Scientist: The target is a bacterial addiction module antidote protein, or possibly one domain of it. Its site combines helices with loops, and the binder is a 74-residue minibinder with three helices.

Target sequence: MTEKIKISALPEFDASELLGSEEDIAAYLTTVLEENDPALLAAALGDIARARGMSQVAKDAGIAREALYKALRPGSEPRFETISRVCAALGVRLVAQPLHPAD

Starting binder: SYILLSLILQFAHYLKVIGDEEQARDIFDDYADEVIADMKADPDATEADVKQLKKDIKRAKRIGLKVYERLLAQ

Computed backbone of the complex, before any changes:
Amino acid sequence: MTEKIKISALPEFDASELLGSEEDIAAYLTTVLEENDPALLAAALGDIARARGMSQVAKDAGIAREALYKALRPGSEPRFETISRVCAALGVRLVAQPLHPAD
Amino acid sequence: SYILLSLILQFAHYLKVIGDEEQARDIFDDYADEVIADMKADPDATEADVKQLKKDIKRAKRIGLKVYERLLAQ
């Protein structure tokens, strides 16, 4: 008989641990991008930025902190330049892939 | 929209710390039942809001599994 795991026995959720490396961030963003949902992408960048530190991300992206906070609120529609700067600040680059891969 | 991302990352977290998909799904379902119960207790929530939350929970399990699988592939 297998004992049931209880939520209280598990480590608490920590976004900075779960998304602790540039590779982890890239994996998360790639999965989000596959949903073809622009609002989800902006919100996901916001989650990562808050986990890494909004002030530090703004500094690295060359964006005023208040402007970054507003740009990454859920439901926001940031310019692609903002998305690109934030991705670079997070150590990731957006690349295109065919929608219908040949291989 | 906010709740979807929170659910995605919560499920990916359970997958990572438990390491077994079936058990992680069981634990997440218990967590999700509490989220649903909290919404039903909210006097401002409508039946449509609860239906959307249930759709978001299903979507979050699918997306959260993909996130976890990519993290493993790193």

Colleague: Every structure and binding outcome here is computed, and none is measured. Each variant carries substitutions in the incumbent, the best binder so far, and is compared with it.

Scientist: With Ile27Val/Ile63Leu, is the complex more or less stable?

Colleague: More stable, by prediction, so both carry forward. The shorter Val27 keeps target Ile5 but loses Ile7. On helix 3, Leu63 retains target Glu35 and adds Thr31. Leucine's shape may fit better there, though neither substitution is isolated.

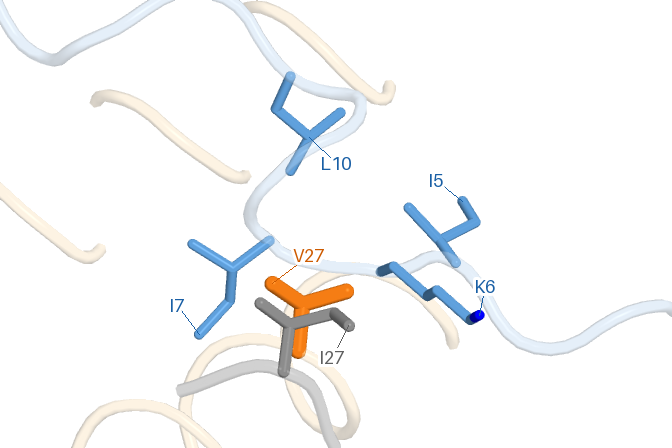
Ile27Val, with the old side chain gray, the new one orange, and target Ile5, Lys6, Ile7 and Leu10 blue. These views use one predicted model apiece and draw its polar contacts as dashes; only those that persist from model to model count as bonds in the text.

Scientist: Is Leu5Phe/Asp30Thr worth making?

Colleague: Probably not; predicted binding falls sharply. On helix 1, Phe5 trades target Tyr28 for Asp47, while binder Leu4 loses target Leu40. On helix 2, Thr30 touches target Ile7 but lacks the charge for aspartate's salt bridge to target Lys4. Either change could be responsible.

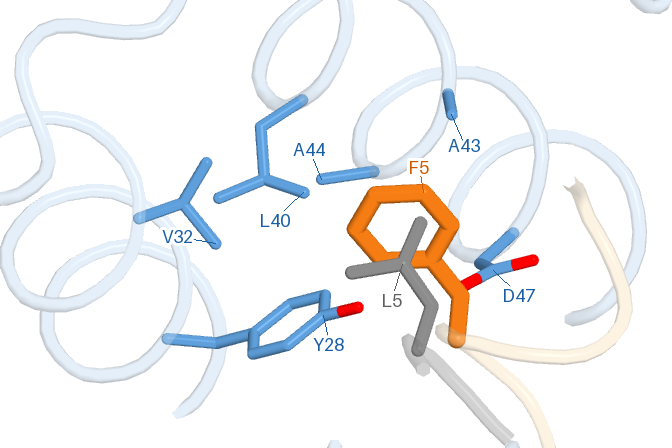
Leu5Phe among target Tyr28, Leu40, Ala43, Ala44 and Asp47.

Scientist: Would Leu9Val/His13Val bind better or less well than the incumbent?

Colleague: Far less well, in the model. On helix 1, Val9 loses target Phe13 and Leu19 while gaining Ala15. Val13 finds target Glu17 and Leu18 but cannot make histidine's hydrogen bond to the target's Pro11 backbone. Nearby contacts also disappear, suggesting that the short valines support this loop poorly.

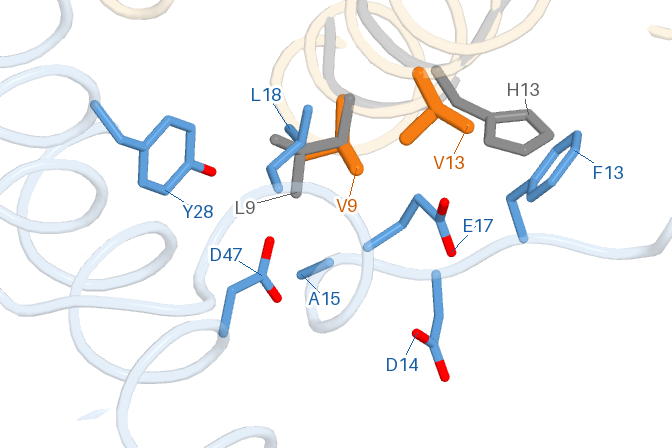
Leu9Val/His13Val with target Phe13, Ala15, Glu17, Leu18 and Tyr28.

Scientist: Tell me whether Lys66Tyr/Val67Arg affects binding.

Colleague: It seems to: modelled binding weakens greatly. Tyr66 adds a hydrogen bond to target Glu34, and Arg67 leaves target Thr31 and forms a salt bridge with Asp24. However, binder Arg70, also on helix 3, loses target Ala27 and its hydrogen bond to Thr31. The bulkier pair may displace it.

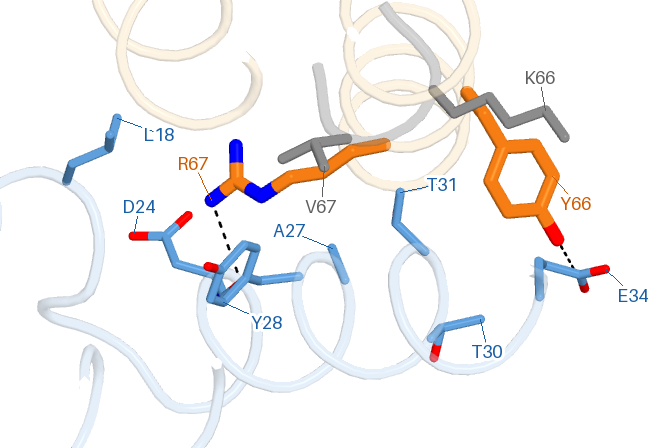
Lys66Tyr/Val67Arg facing target Asp24, Ala27, Tyr28, Thr31 and Glu34.

Scientist: Is Tyr2Leu/Gln23Trp favourable or unfavourable for binding?

Colleague: Unfavourable, by prediction. Leu2 still meets target Ala43 and Pro74 but loses tyrosine's hydrogen bond to the Gly75 backbone. Trp23, on helix 2, spreads from target Ile5 onto Glu3 and Lys4, while binder Ile18 loses target Ile5 and Leu10. The large ring may disturb neighbouring packing.

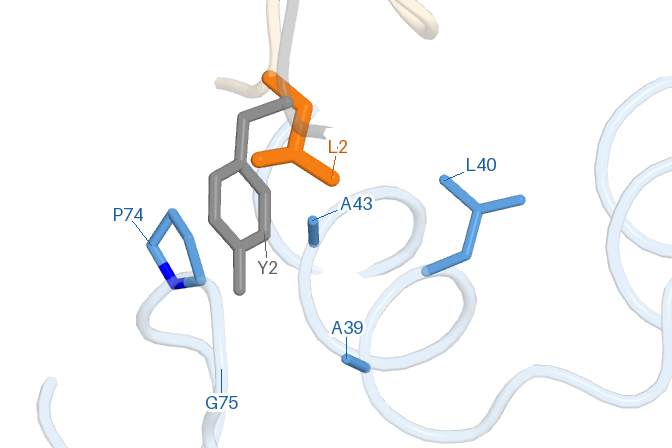
Tyr2Leu near target Ala43, Pro74 and Gly75.

Scientist: Would Ser1Met/Arg70Gln be preferred over the incumbent?

Colleague: No, the incumbent is expected to bind far better. The terminal Ser1 only grazes target Leu40, and Met1 has no lasting contact. Gln70 keeps target Ala27 but gives up Thr30, the Thr31 hydrogen bond and the Glu34 salt bridge. Losing arginine's reach and charge is the likelier cause.

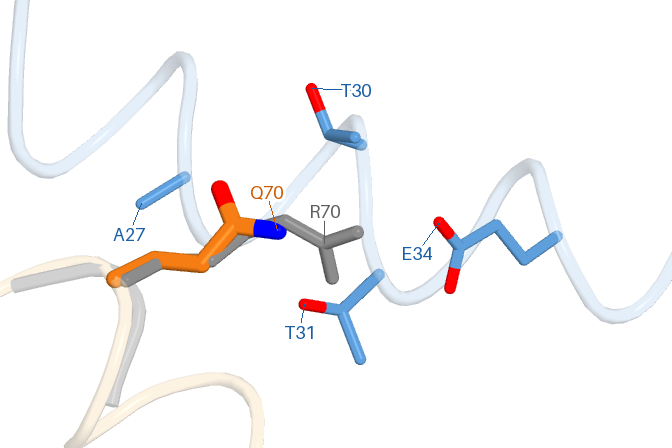
Arg70Gln opposite target Ala27, Thr30, Thr31 and Glu34.

Scientist: If Leu5Tyr/Leu71Met goes in, is the complex more or less stable?

Colleague: More stable, as modelled, making this the incumbent. Tyr5 keeps target Ala43 and exchanges Tyr28, Leu40 and Ala44 for Asp47, while binder Ile8 picks up target Leu40. Late in helix 3, flexible Met71 keeps target Asp24 and reaches Leu18, possibly adding useful hydrophobic packing. Either substitution could supply the gain.

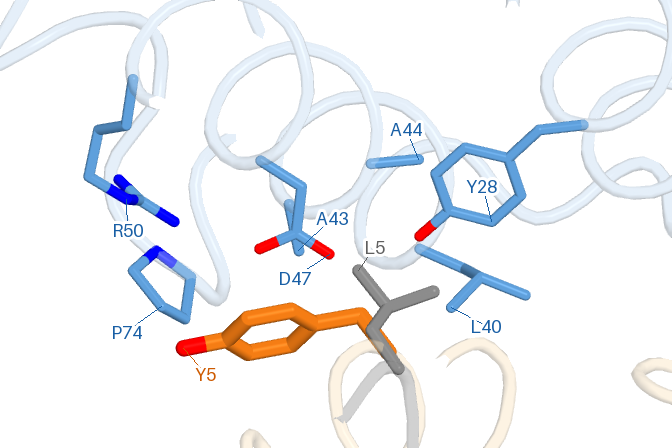
Leu5Tyr among target Tyr28, Leu40, Ala43 and Asp47.

Scientist: How about Lys66Asn/Arg70Gln? Worth it?

Colleague: Probably not; a large drop in binding is predicted. The shorter Asn66 hardly reaches target Thr31, where lysine rests, and Gln70 again forfeits the bonds to target Thr31 and Glu34. Its recurrence with a different partner points towards Arg70Gln, without isolating it.

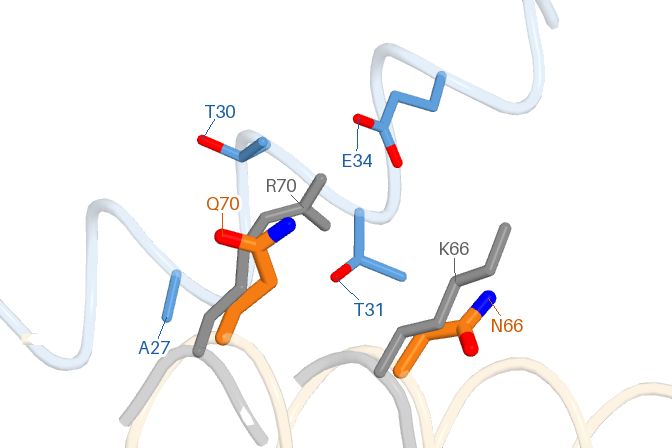
Lys66Asn/Arg70Gln beside target Ala27, Thr30, Thr31 and Glu34.

Scientist: Would Tyr2Val/Leu63Asn bind better or less well?

Colleague: Less well, by prediction. Val2 still touches target Pro74, and Asn63 still touches target Thr31 and Glu35, so the contacts don't explain it. A smaller residue at 2 or a polar one at 63 may bury less hydrophobic surface.

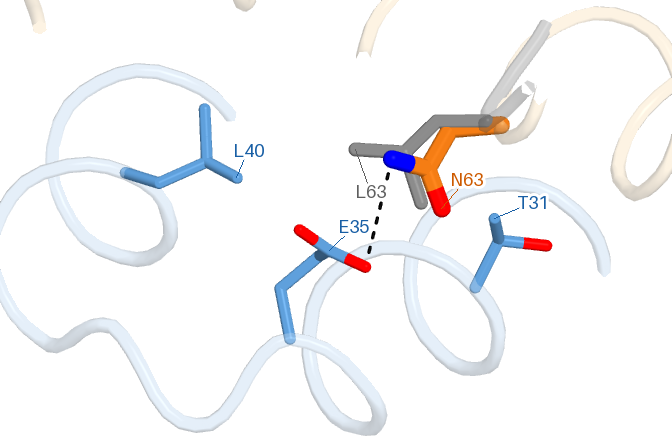
Leu63Asn with target Thr31, Glu35 and Leu40.

Scientist: Does Tyr5Ala/His13Phe affect binding?

Colleague: It seems to: predicted binding improves, and both join the incumbent. Ala5 keeps target Ala43 and loses Asp47, and its backbone hydrogen-bonds to target Tyr28, perhaps because a small side chain allows a closer approach. Binder Phe13 gives up histidine's hydrogen bond but lies along target Pro11, Phe13 and now Glu12. This variant doesn't separate their contributions.

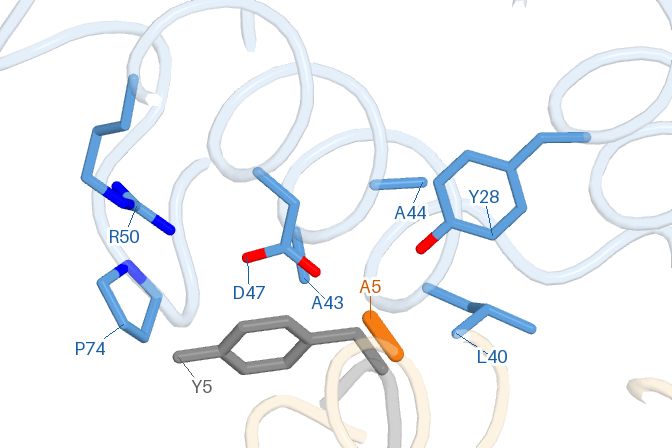
Tyr5Ala among target Tyr28, Leu40, Ala43 and Asp47.

Scientist: State whether Ser1Leu/Val27Met is favourable or unfavourable.

Colleague: Unfavourable, in the model. Position 1 has no persistent contact either way. The longer Met27 extends beyond target Ile5 to Lys6 and Ile7, but binder Gln23 loses target Ile5. Methionine may crowd this stretch even while touching more of it.

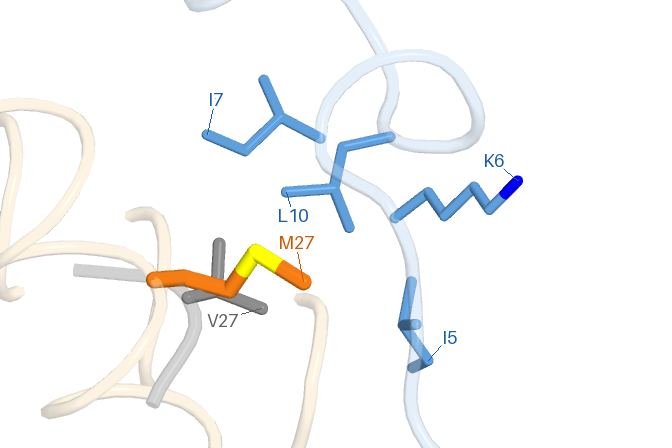
Val27Met against target Ile5, Lys6, Ile7 and Leu10.

Scientist: Would Ala37Glu/Glu69Lys be preferred for engaging the target?

Colleague: No; neither design is predicted to bind better, so the incumbent stays. These positions, on helices 2 and 3, make no sustained target contact before or after, which probably explains why their charges matter little.

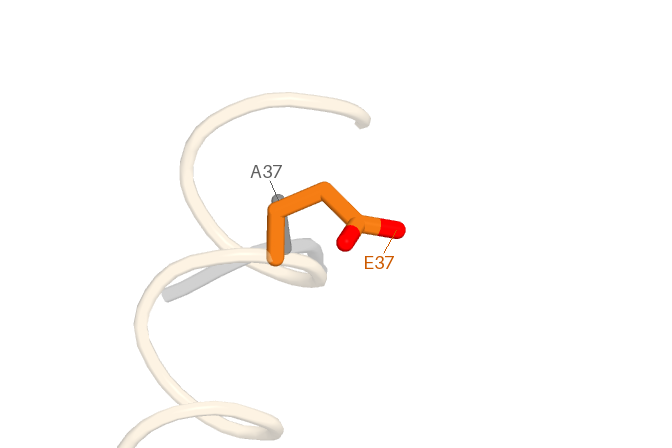
Ala37Glu, with no target residue close enough to draw.

Scientist: With Phe13His/Asp30Glu, is the complex more or less stable?

Colleague: About equally stable, as computed, so neither is kept. His13 regains the hydrogen bond to target Pro11 and loses Glu12, while Glu30 settles against target Ile7, which aspartate only brushes. Both rings seem acceptable at 13, hinting that Tyr5Ala matters more in the earlier pair.

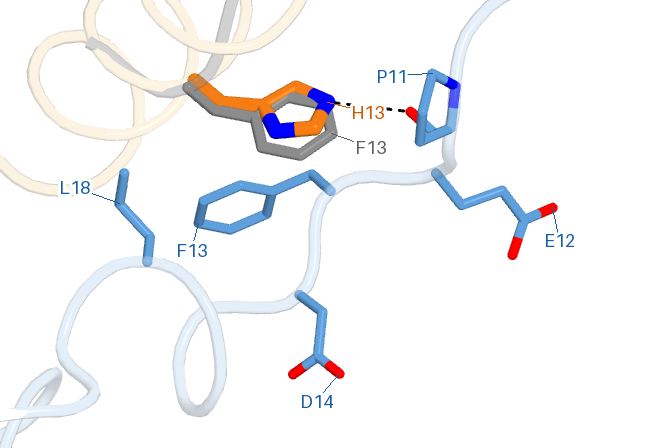
Binder Phe13His beside target Pro11, Glu12 and Phe13.

Scientist: Is Leu9Ile/Gln23Arg worthwhile?

Colleague: Not for binding; no change is expected. Ile9 loses target Leu19 but, unlike valine earlier, keeps target Phe13, so its hydrophobic bulk may suffice. Arg23 retains target Ile5 and adds a hydrogen bond to the Glu3 backbone, without a net benefit.

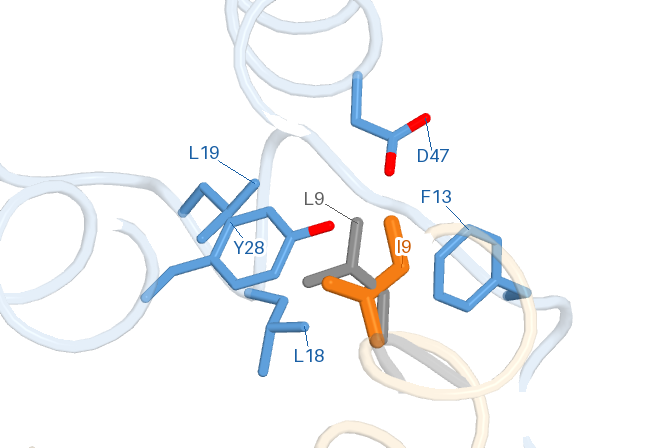
Leu9Ile among target Phe13, Leu18, Leu19, Tyr28 and Asp47.

Scientist: Would Ser6Pro/Glu34Lys bind better or less well than the incumbent?

Colleague: About as well, by prediction. Position 6 skims target Asp47 either way, and Lys34 just reaches target Ile7, where glutamate has no lasting contact. Proline often disrupts helices, but may be tolerated this early in helix 1.

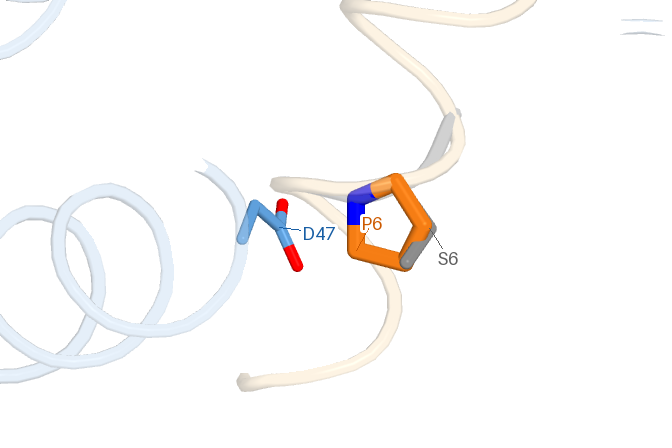
Ser6Pro near target Asp47.

Scientist: Tell me whether Ala12Leu/Ile18Val affects binding.

Colleague: It doesn't appear to in the predictions. On helix 1, Leu12 makes fuller contact with target Leu18 than alanine does, but binder Met71 loses that same residue, so the effects may cancel. Val18 preserves isoleucine's contacts with target Ile5 and Leu10.

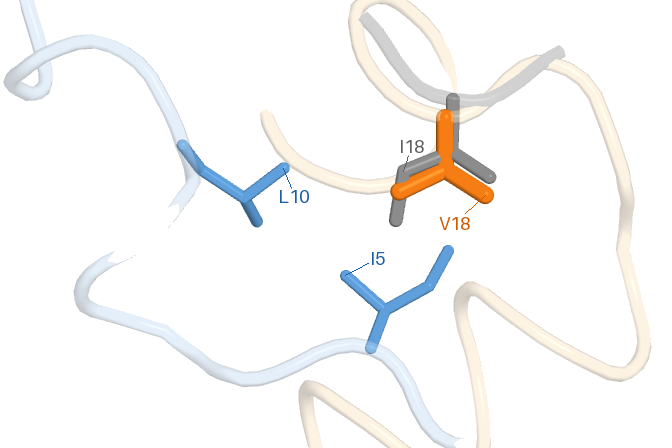
Ile18Val next to target Ile5 and Leu10.

Scientist: Is Asp26Asn/Asp30Glu favourable or unfavourable?

Colleague: Neither; it looks neutral in the model. Position 26, on helix 2, holds no consistent target contact with or without its charge. The longer Glu30 again leans on target Ile7, apparently adding little.

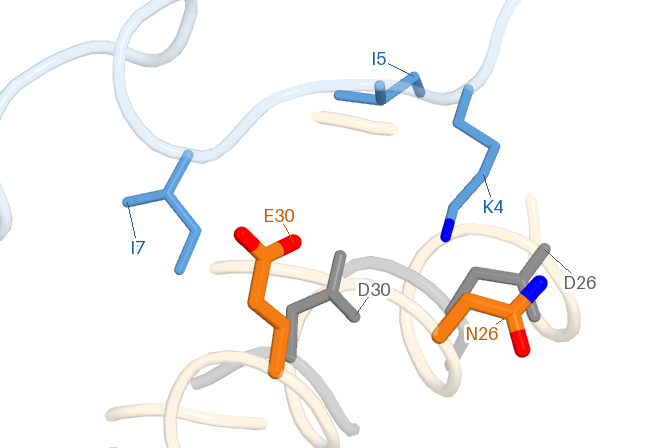
Asp26Asn/Asp30Glu with target Lys4, Ile5 and Ile7.

Scientist: Which design ranks highest overall?

Colleague: The incumbent established by Tyr5Ala/His13Phe. It differs from the start by Leu5Ala/His13Phe/Ile27Val/Ile63Leu/Leu71Met and is predicted to bind far better, with a confidently modelled interface.

Final binder: SYILASLILQFAFYLKVIGDEEQARDVFDDYADEVIADMKADPDATEADVKQLKKDIKRAKRLGLKVYERMLAQ

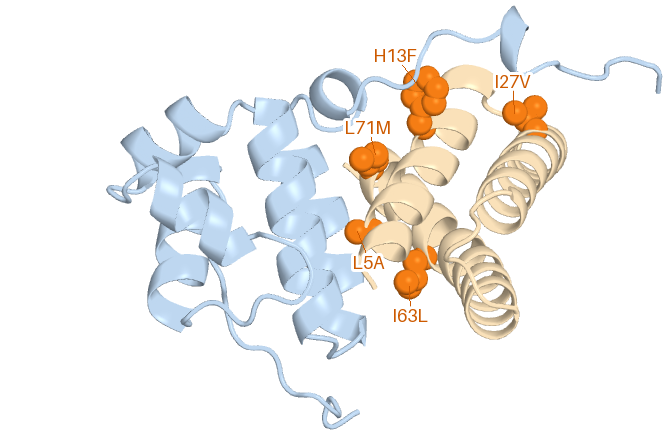
The whole final complex, with the target pale blue, the binder pale orange and side chains that differ from the start as orange spheres.

Scientist: What does this target want from a binder?

Colleague: The substitutions come in pairs, so individual preferences are inferences. On helix 1, the predictions favour leucine or isoleucine at 9, against target Phe13, Leu18 and Tyr28, and phenylalanine or histidine at 13, beside target Pro11. They also favour tyrosine at 2 and alanine at 5, though size alone doesn't explain the results at 5. On helix 2, compact Val27 appears to suit target Ile5.

On helix 3, they favour keeping Arg70 for target Thr31 and Glu34, alongside hydrophobic Leu63, Val67 and Met71. Binder Arg59 and Arg62 form salt bridges with target Glu35, though no variant probes them.

The predictions argue most consistently against glutamine at 70. They also disfavour paired valines at 9 and 13, Tyr66 with Arg67, and Phe5 with Thr30. More tentatively, they suggest avoiding a polar residue at 63, tryptophan at 23 and methionine at 27.